The target is a DUF1659 domain-containing protein from Clostridium.

Target sequence: MINVRNYKSSLVLKYLAGADEKGRDVFKTQKLQKLIPEATDEDVFDIALEIKKLLRFEDVRVFRENNTILTKN

Starting antibody Fv, with VH and VL each numbered sequentially: VH: EVKLVESGGGLVKPGGSLKLSCAASGFNIGDYIMSWVRQTADKRLEWVASIITDRLITYSGSVKGRFTISRDIARNILYLQMSSLRSEDTAMYYCARLEGLPFYFDHWGQGTLVTVSS VL: DVVVTQTPLSLPVSLGDQASISCRSSEVIDENDLFSSLEWYLQKPGQSPKLLIYKVSNRYPGVPDRFSGSGSGTDFTLKISRVEAEDLGVYYCFDHRLPSSKFGGGTKLEIK

Predicted starting complex, target first:
């Protein structure tokens, strides 16, 4: 049986930072690294919503990056 | 006008407990990251704890397990519950507000002195 | 845990001199991390620390342009191009990150 375990987890927030001279949307990213790898996606998302309120951005997309290890019994 | 006023400091014996308070005015503490920072007599600064959200609370290794940061948003008060106090916890304790991107300390209180001595 | 080493501990200068303060962190500072910043603070006698520089090189509003921050990775520098009397005090670098942040040991800028 192959087991999958997160060993490294980060929250990534992508937000609209404005427009360039040609009117194209400019997005920026910010990370919160070193999340507890075992944290649920629901907990991570709730944290992201609370951080969004601190940042006062309106167009925030929430991503999670995980690094996983595979092992075999 | 943003103002932070710490209180609750005093003299306490090793192993004792204290609860520090920080009364905030001019802003709502629920809208900002709040921290405690301490300064020892030799002028070294040490970050103690931050409350980023009620779900995201961080502590320095030197106080983790002994201190608890919390807040009462309705009363606009930040707290630091200190337990199992040791002589090395002797310091001036500052309440600080964070602002900006990334977050930095933009306002500090005047501090409250904690002395841990036999 | 991050270890932050700040040098020198004492920096005697004459007014008008250039001053340079070094800060080294045991871990790389990621400029894209939301809660990571290399910051510089000045504490004058009897006052709380005041922000000078955040995110390595950004001057806080009202900070004179004779202050500059630079560096990357683990090595950072604060420079003062012409020291004035109002610049005297103790300078601290701060490795701001999660889960644990750390101040440098401080550098006392004082007159020779």
């Amino acid at each position: 049986m192959i087991n999958v375990r997160n060993y490294k987890s980060s929250l990534v927030l992508k937000y609209l930072a404005g427009a360039d001279e040609k009117g194209r949307d400019v997005f920026k990213t910010q990370k919160l690294q070193k999340l507890i790898p075992e944290a649920t996606d629901e907990d991570v998302f709730d944290i992201a919503l609370e951080i969004k309120k601190l940042l006062r951005f309106e167009d925030v997309r929430v991503f999670r990056e995980n690094n996983t290890i595979l092992t075999k019994n | 006008e943003v103002k932070l006023v710490e209180s609750g400091g005093g003299l306490v014996k090793p192993g004792g407990s204290l609860k520090l308070s920080c009364a905030a005015s001019g802003f709502n503490i629920g809208d900002y990251i709040m921290s405690w920072v301490r300064q020892t007599a030799d002028k070294r600064l040490e970050w103690v704890a931050s409350i980023i959200t009620d779900r995201l609370i961080t502590y320095s290794g030197s106080v983790k397990g002994r201190f608890t940061i919390s807040r009462d948003i309705a009363r606009n008060i930040l707290y630091l519950q200190m337990s199992s106090l040791r002589s090395e916890d002797t310091a001036m304790y500052y309440c600080a507000r964070l602002e900006g991107l990334p977050f930095y300390f933009d306002h500090w209180g005047q501090g409250t002195l904690v002395t841990v001595s036999s | 845990d991050v270890v932050v080493t700040q040098t020198p501990l004492s920096l005697p200068v004459s007014l008008g001199d250039q001053a340079s303060i070094s800060c080294r962190s045991s871990e790389v500072i990621d400029e894209n991390d939301l809660f990571s910043s290399l910051e510089w603070y000045l504490q004058k006698p009897g006052q709380s620390p005041k922000l000078l520089i955040y995110k390595v090189s950004n001057r806080y509003p009202g900070v004179p342009d004779r202050f500059s921050g630079s560096g990357s990775g683990t090595d950072f520098t604060l420079k003062i191009s012409r020291v004035e009397a109002e610049d005297l005090g103790v300078y601290y670098c701060f490795d701001h990150r999660l889960p644990s942040s750390k101040f440098g040991g401080g550098t006392k800028l004082e007159i020779k």

All structures and binding outcomes described here are computed predictions, not measurements.

## Candidate 1

VH D31 makes a backbone hydrogen bond to target R56, and VH L101 rests on target F57. VL L34 touches target Q30 and L55 and pairs backbones with K31. What do VH D31E, VH L101F and VL L34S do together?

Prediction: The candidate underperforms the starting design in silico and is dropped. It has no reliable pose, so lost hydrophobic contact at VL 34 is only a possible cause.

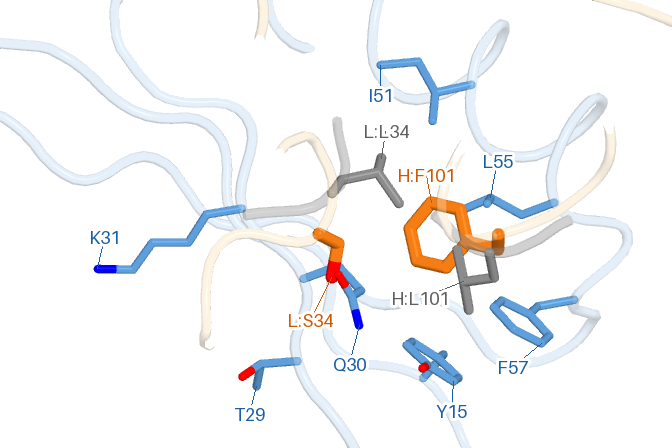
VL L34S and VH L101F are overlaid on the earlier pose near target Q30, L55 and F57, with old side chains gray, new ones orange and target residues blue. Throughout, dashed lines are the polar contacts of just the one model drawn; some don't hold up in repeat predictions, and the text doesn't count them.

## Candidate 2

VL D33 grazes target Q30, K31 and Q33, while VL L34 lies against Q30 and L55. How do VL D33E and L34E fare?

Prediction: The pair is predicted to be damaging, and the starting design stays. The glutamates cannot be placed with confidence, though a charge may suit the leucine's partly nonpolar site poorly.

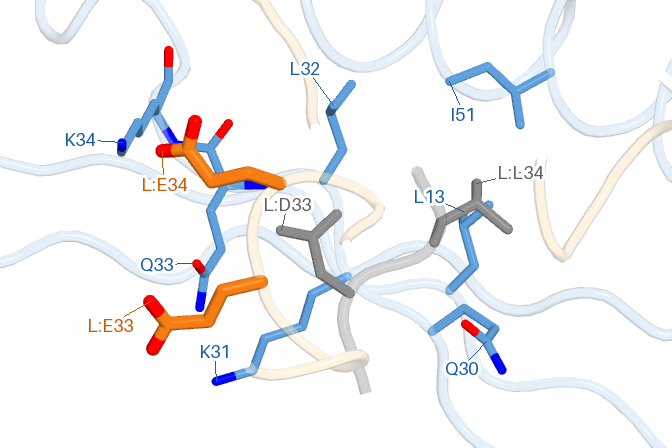
VL L34E and D33E are overlaid on the earlier pose beside target Q30, K31 and Q33.

## Candidate 3

VH T53 hydrogen-bonds to target E50, VL N32 pairs backbones with target K31, and VL P99 has no stable contact. What follows from VH T53V, VL N32D and VL P99D?

Prediction: This candidate is predicted to bind better and becomes the current lead. VL D99 forms a salt bridge with target K34, VH V53 still touches E50, and VL L34 reaches target Y15 and F57. The charge pair may help offset the lost hydrogen bonds to E50 and K31, but no swap is tested alone.

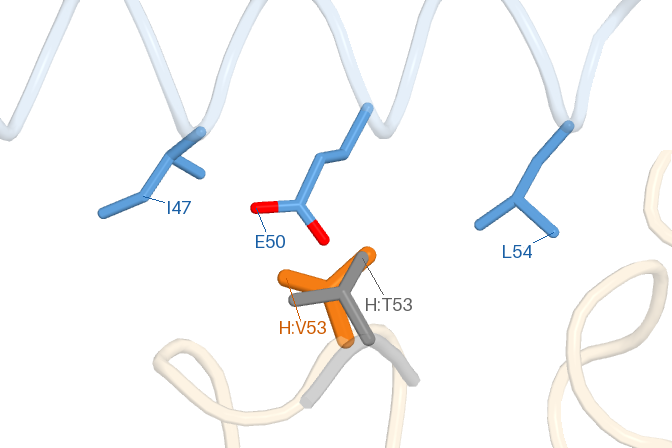
VH T53V is shown with target I47, E50 and L54.

## Candidate 4

VH G100, in CDR-H3, makes no lasting contact with the target. What does VH G100P change?

Prediction: The swap is predicted to be advantageous and is kept. Proline settles against L54 on the target's helix, probably adding hydrophobic contact while restricting a flexible loop.

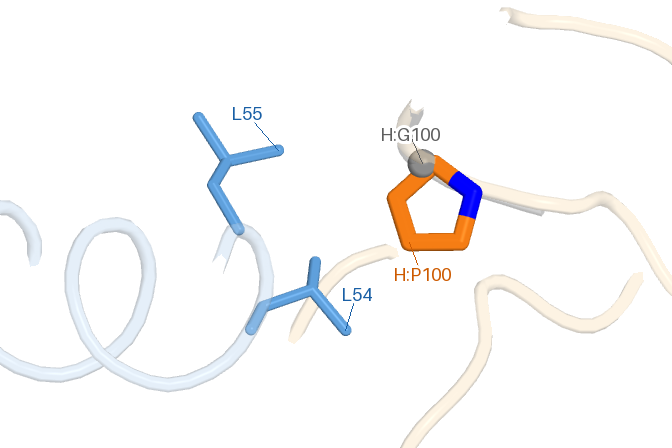
VH G100P is shown with target L54 and L55.

## Candidate 5

VH P100 now touches target L54, and VL D33 hydrogen-bonds to target Q30. What happens with VH P100G plus VL D33E?

Prediction: The pair underperforms in silico, so the current lead stands. VL E33 contacts target L32 and hydrogen-bonds to Q33, but glycine gives up L54. Given candidate 4, losing the proline is the likelier cost.

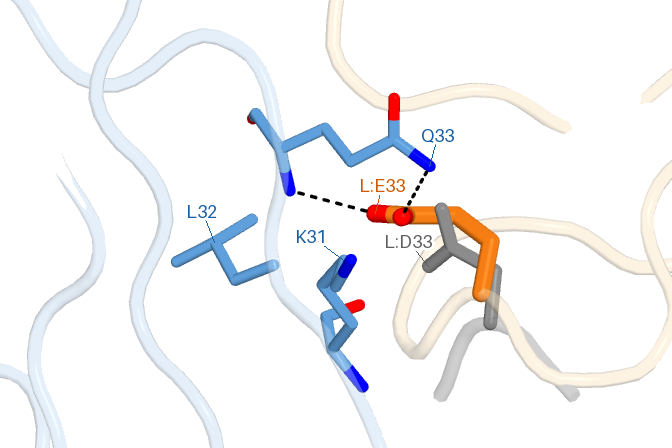
VL D33E is shown near target K31, L32 and Q33, with the old binder overlaid on the new pose.

## Candidate 6

VH L101 sits against target L55 and F57. How does the site take VH L101E?

Prediction: The candidate is predicted to bind worse and is set aside. Glutamate touches the same residues, but their nonpolar side chains presumably compensate poorly for the water a carboxylate sheds. Nearby, VH P100 loses target L54 as VH F103 gains it.

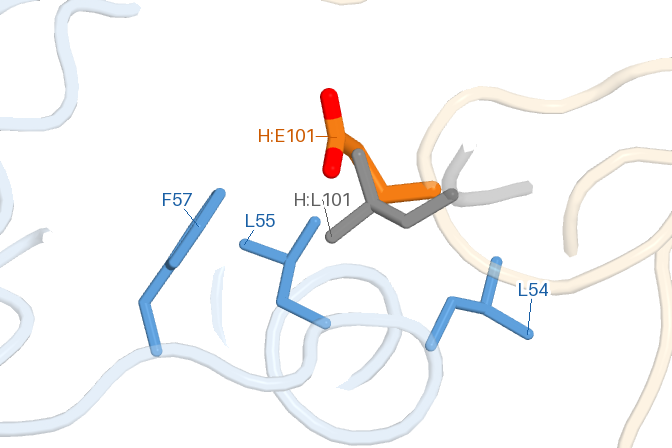
VH L101E is shown with target L54, L55 and F57.

## Candidate 7

VH D54, in CDR-H2, only brushes target E50. Does VH D54Q matter?

Prediction: The swap is predicted to be tolerated, with no clear gain, and is not kept. Glutamine makes a backbone hydrogen bond to E50 and removes a charge near that acid, yet neither change shows in the outcome.

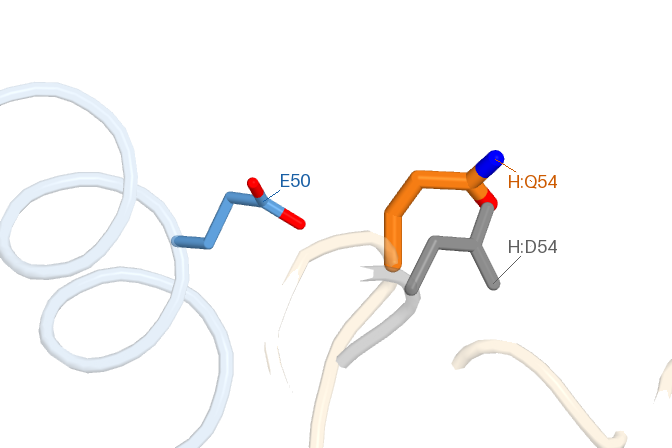
VH D54Q is shown with target E50.

## Candidate 8

In CDR-L3, VL L98 grazes target L32 and VL D99 forms a salt bridge with target K34. What about VL L98T with D99N?

Prediction: This pair is predicted to be severely damaging and is dropped. Threonine contacts L32, but neutral asparagine hardly reaches K34, and VL D33 loses its bond to target Q30. The missing salt bridge is the likeliest cause, although the threonine may contribute.

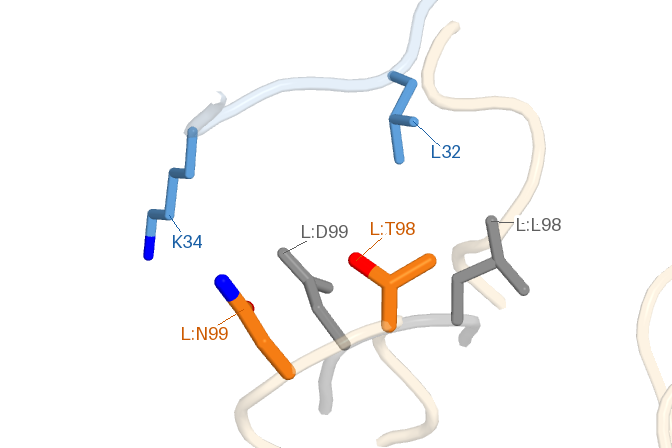
VL D99N and L98T are shown with target L32 and K34.

## Candidate 9

VH D31 skims target L54, VH P100 presses against it, and VL D99 pairs with target K34. Where do VH D31G, VH P100D and VL D99S take the design?

Prediction: It underperforms by a wide margin in silico, and the current lead remains. No dependable pose emerges, but removing both the proline and the acid facing K34 plausibly repeats earlier losses.

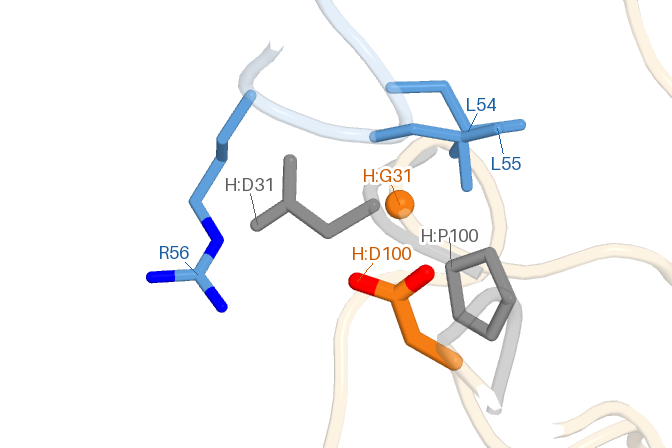
VH P100D and D31G are shown with target L54, L55 and R56.

## Candidate 10

VH D54 lightly touches target E50, as VL D32 does target Q30. What comes of VH D54P with the reversion VL D32N?

Prediction: The candidate outperforms the current lead in silico and replaces it. Proline rests on E50, while VL N32 stays peripheral. VH V53 gains target I51 and L54, and VH R55 adds a backbone hydrogen bond to E50. A better seated CDR-H2 may outweigh the loss of R55's salt bridge to target D43 and VH L101's contacts with target L55 and F57, though neither swap is isolated.

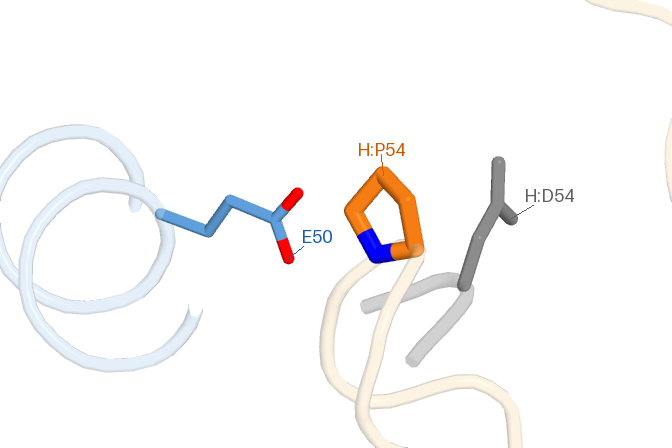
VH D54P is shown with target E50.

## Candidate 11

VL N32 brushes target Q30, VL D33 hydrogen-bonds to it, and VL L98 lies on target L32. How do VL N32D, D33E and L98Y combine?

Prediction: The trio performs about the same in silico and is not adopted. VL Y98 keeps L32 and hydrogen-bonds to the backbone of target Q33 and K34. VL E33 also bonds to the Q33 backbone, while VL D32 remains marginal. Lost hydrogen bonds to target Q30 may cancel these gains.

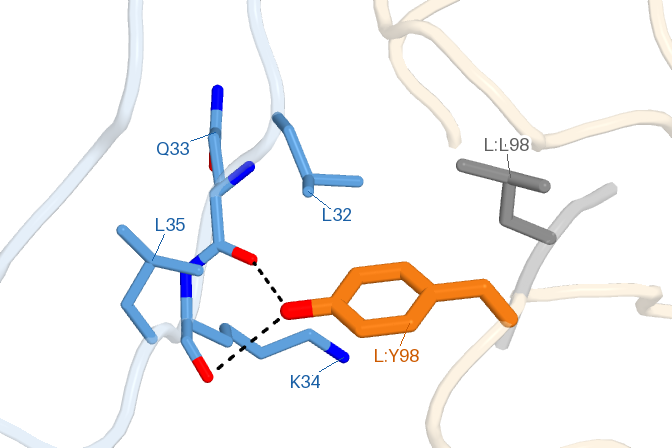
VL L98Y is shown with target L32, Q33 and K34.

## Candidate 12

VH P102 has no persistent target contact, and VL L98 touches target L32. What if VL L98Y comes with VH P102D?

Prediction: This pairing is predicted to be advantageous, and both swaps are carried forward. Tyrosine lies against target L32 and Q33 and again bonds to the backbone of Q33 and K34, a plausible fit for a ring tipped with a hydroxyl. VL D33 shifts its hydrogen bond from target Q30 to Q33, and VH L101 regains target F57. VH D102 finds no steady partner, so contacts leave its share unexplained.

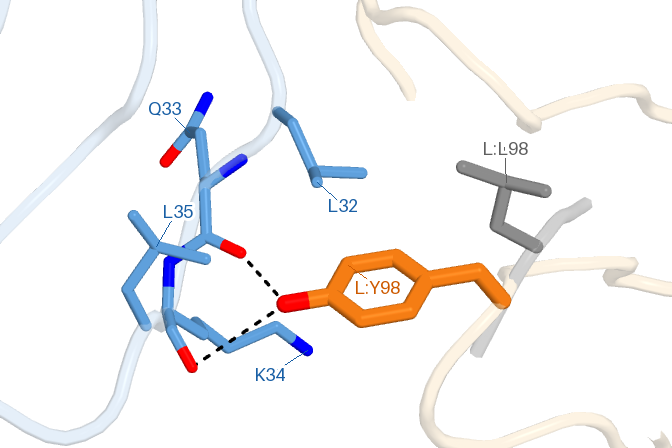
VL L98Y is shown beside target L32, Q33, K34 and L35.

## Candidate 13

VH P100 covers target L54 and L55. VL L34 touches target Q30 and I51 and pairs backbones with K31. What is the effect of VH P100S and VL L34I?

Prediction: The candidate is predicted to bind far worse and is discarded. Serine only grazes target L55 and R56. Isoleucine keeps the backbone bond and adds target L32 and L55, but loses I51. Both the missing proline ring and the altered branching could be responsible.

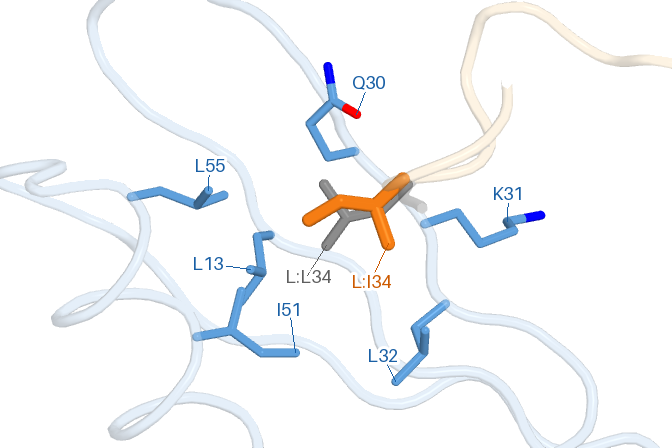
VL L34I is shown with target Q30, K31, L32, I51 and L55.

## Candidate 14

VL L34 and F35 both reach target I51, and F35 also touches target L32 and L55. How do VL L34V and F35Y perform?

Prediction: Together they are predicted to be highly damaging, leaving the current lead in place. Valine retains only target Q30, without the K31 backbone bond, and tyrosine retains only L32. A shorter side chain and an added hydroxyl probably fit this hydrophobic patch less well.

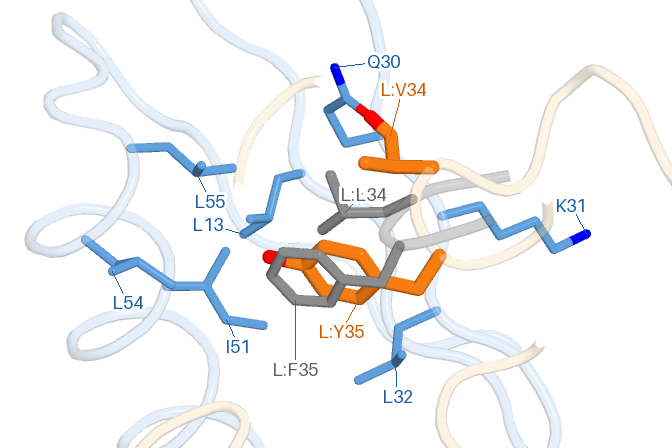
VL L34V and F35Y are shown with target Q30, L32, I51 and L55.

## Candidate 15

VH L101 leans on target F57, and VL L34 spans target Q30 and I51. What do VH L101I and VL L34Y bring?

Prediction: In silico, the pair greatly underperforms and is not kept. Isoleucine loses F57 and just skims target L55. Tyrosine keeps Q30 and the K31 backbone bond but trades I51 for L55 and F57. Leucine's shape may matter at either position or both.

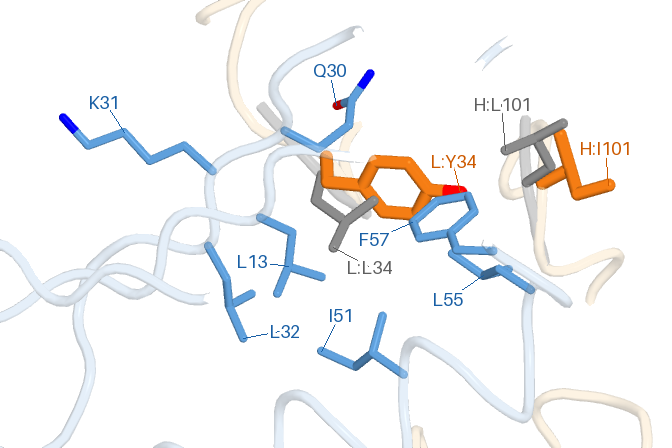
VL L34Y and VH L101I are shown with target Q30, I51, L55 and F57.

## What this target wants

Candidate 12 is the overall best and is predicted to bind far better than the start. It carries VH T53V, D54P, G100P and P102D, with VL L98Y and P99D.

Final sequence: VH: EVKLVESGGGLVKPGGSLKLSCAASGFNIGDYIMSWVRQTADKRLEWVASIIVPRLITYSGSVKGRFTISRDIARNILYLQMSSLRSEDTAMYYCARLEPLDFYFDHWGQGTLVTVSS VL: DVVVTQTPLSLPVSLGDQASISCRSSEVIDENDLFSSLEWYLQKPGQSPKLLIYKVSNRYPGVPDRFSGSGSGTDFTLKISRVEAEDLGVYYCFDHRYDSSKFGGGTKLEIK

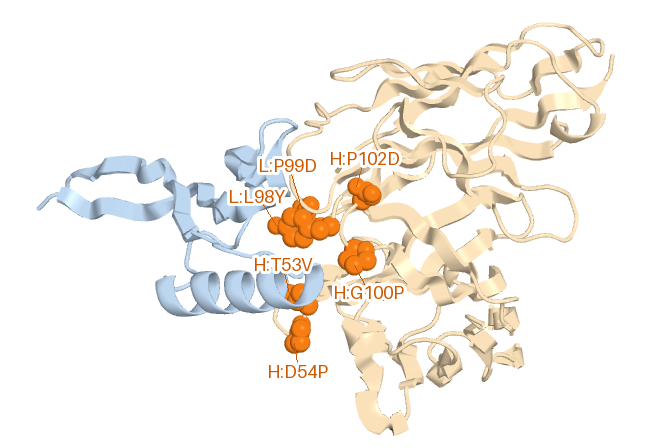
The final complex shows the target in pale blue, the binder in pale orange and side chains changed from the start as orange spheres.

The predictions favor nonpolar side chains over target I51, L54, L55 and F57, supplied by VH I33, V53, P100 and L101 and by VL L34 and F35. Proline at VH 100 is the only gain shown by a single swap.

Around that patch, they favor complementary charges: VH R55 against target D46 and E50, with VH P54 alongside, and VL D99 against target K34. Along the target's strand, they favor hydrogen bonds, from the VL L34 backbone to K31, from VL D33 to Q33, and from VL Y98 to the backbone of Q33 and K34.

They disfavor glutamate at VH 101 and glycine at VH 100. On the less direct evidence of combined swaps, they also argue against serine or aspartate at VH 100, a neutral residue at VL 99, tyrosine at VL 35, and replacing leucine at VL 34, even with a close relative.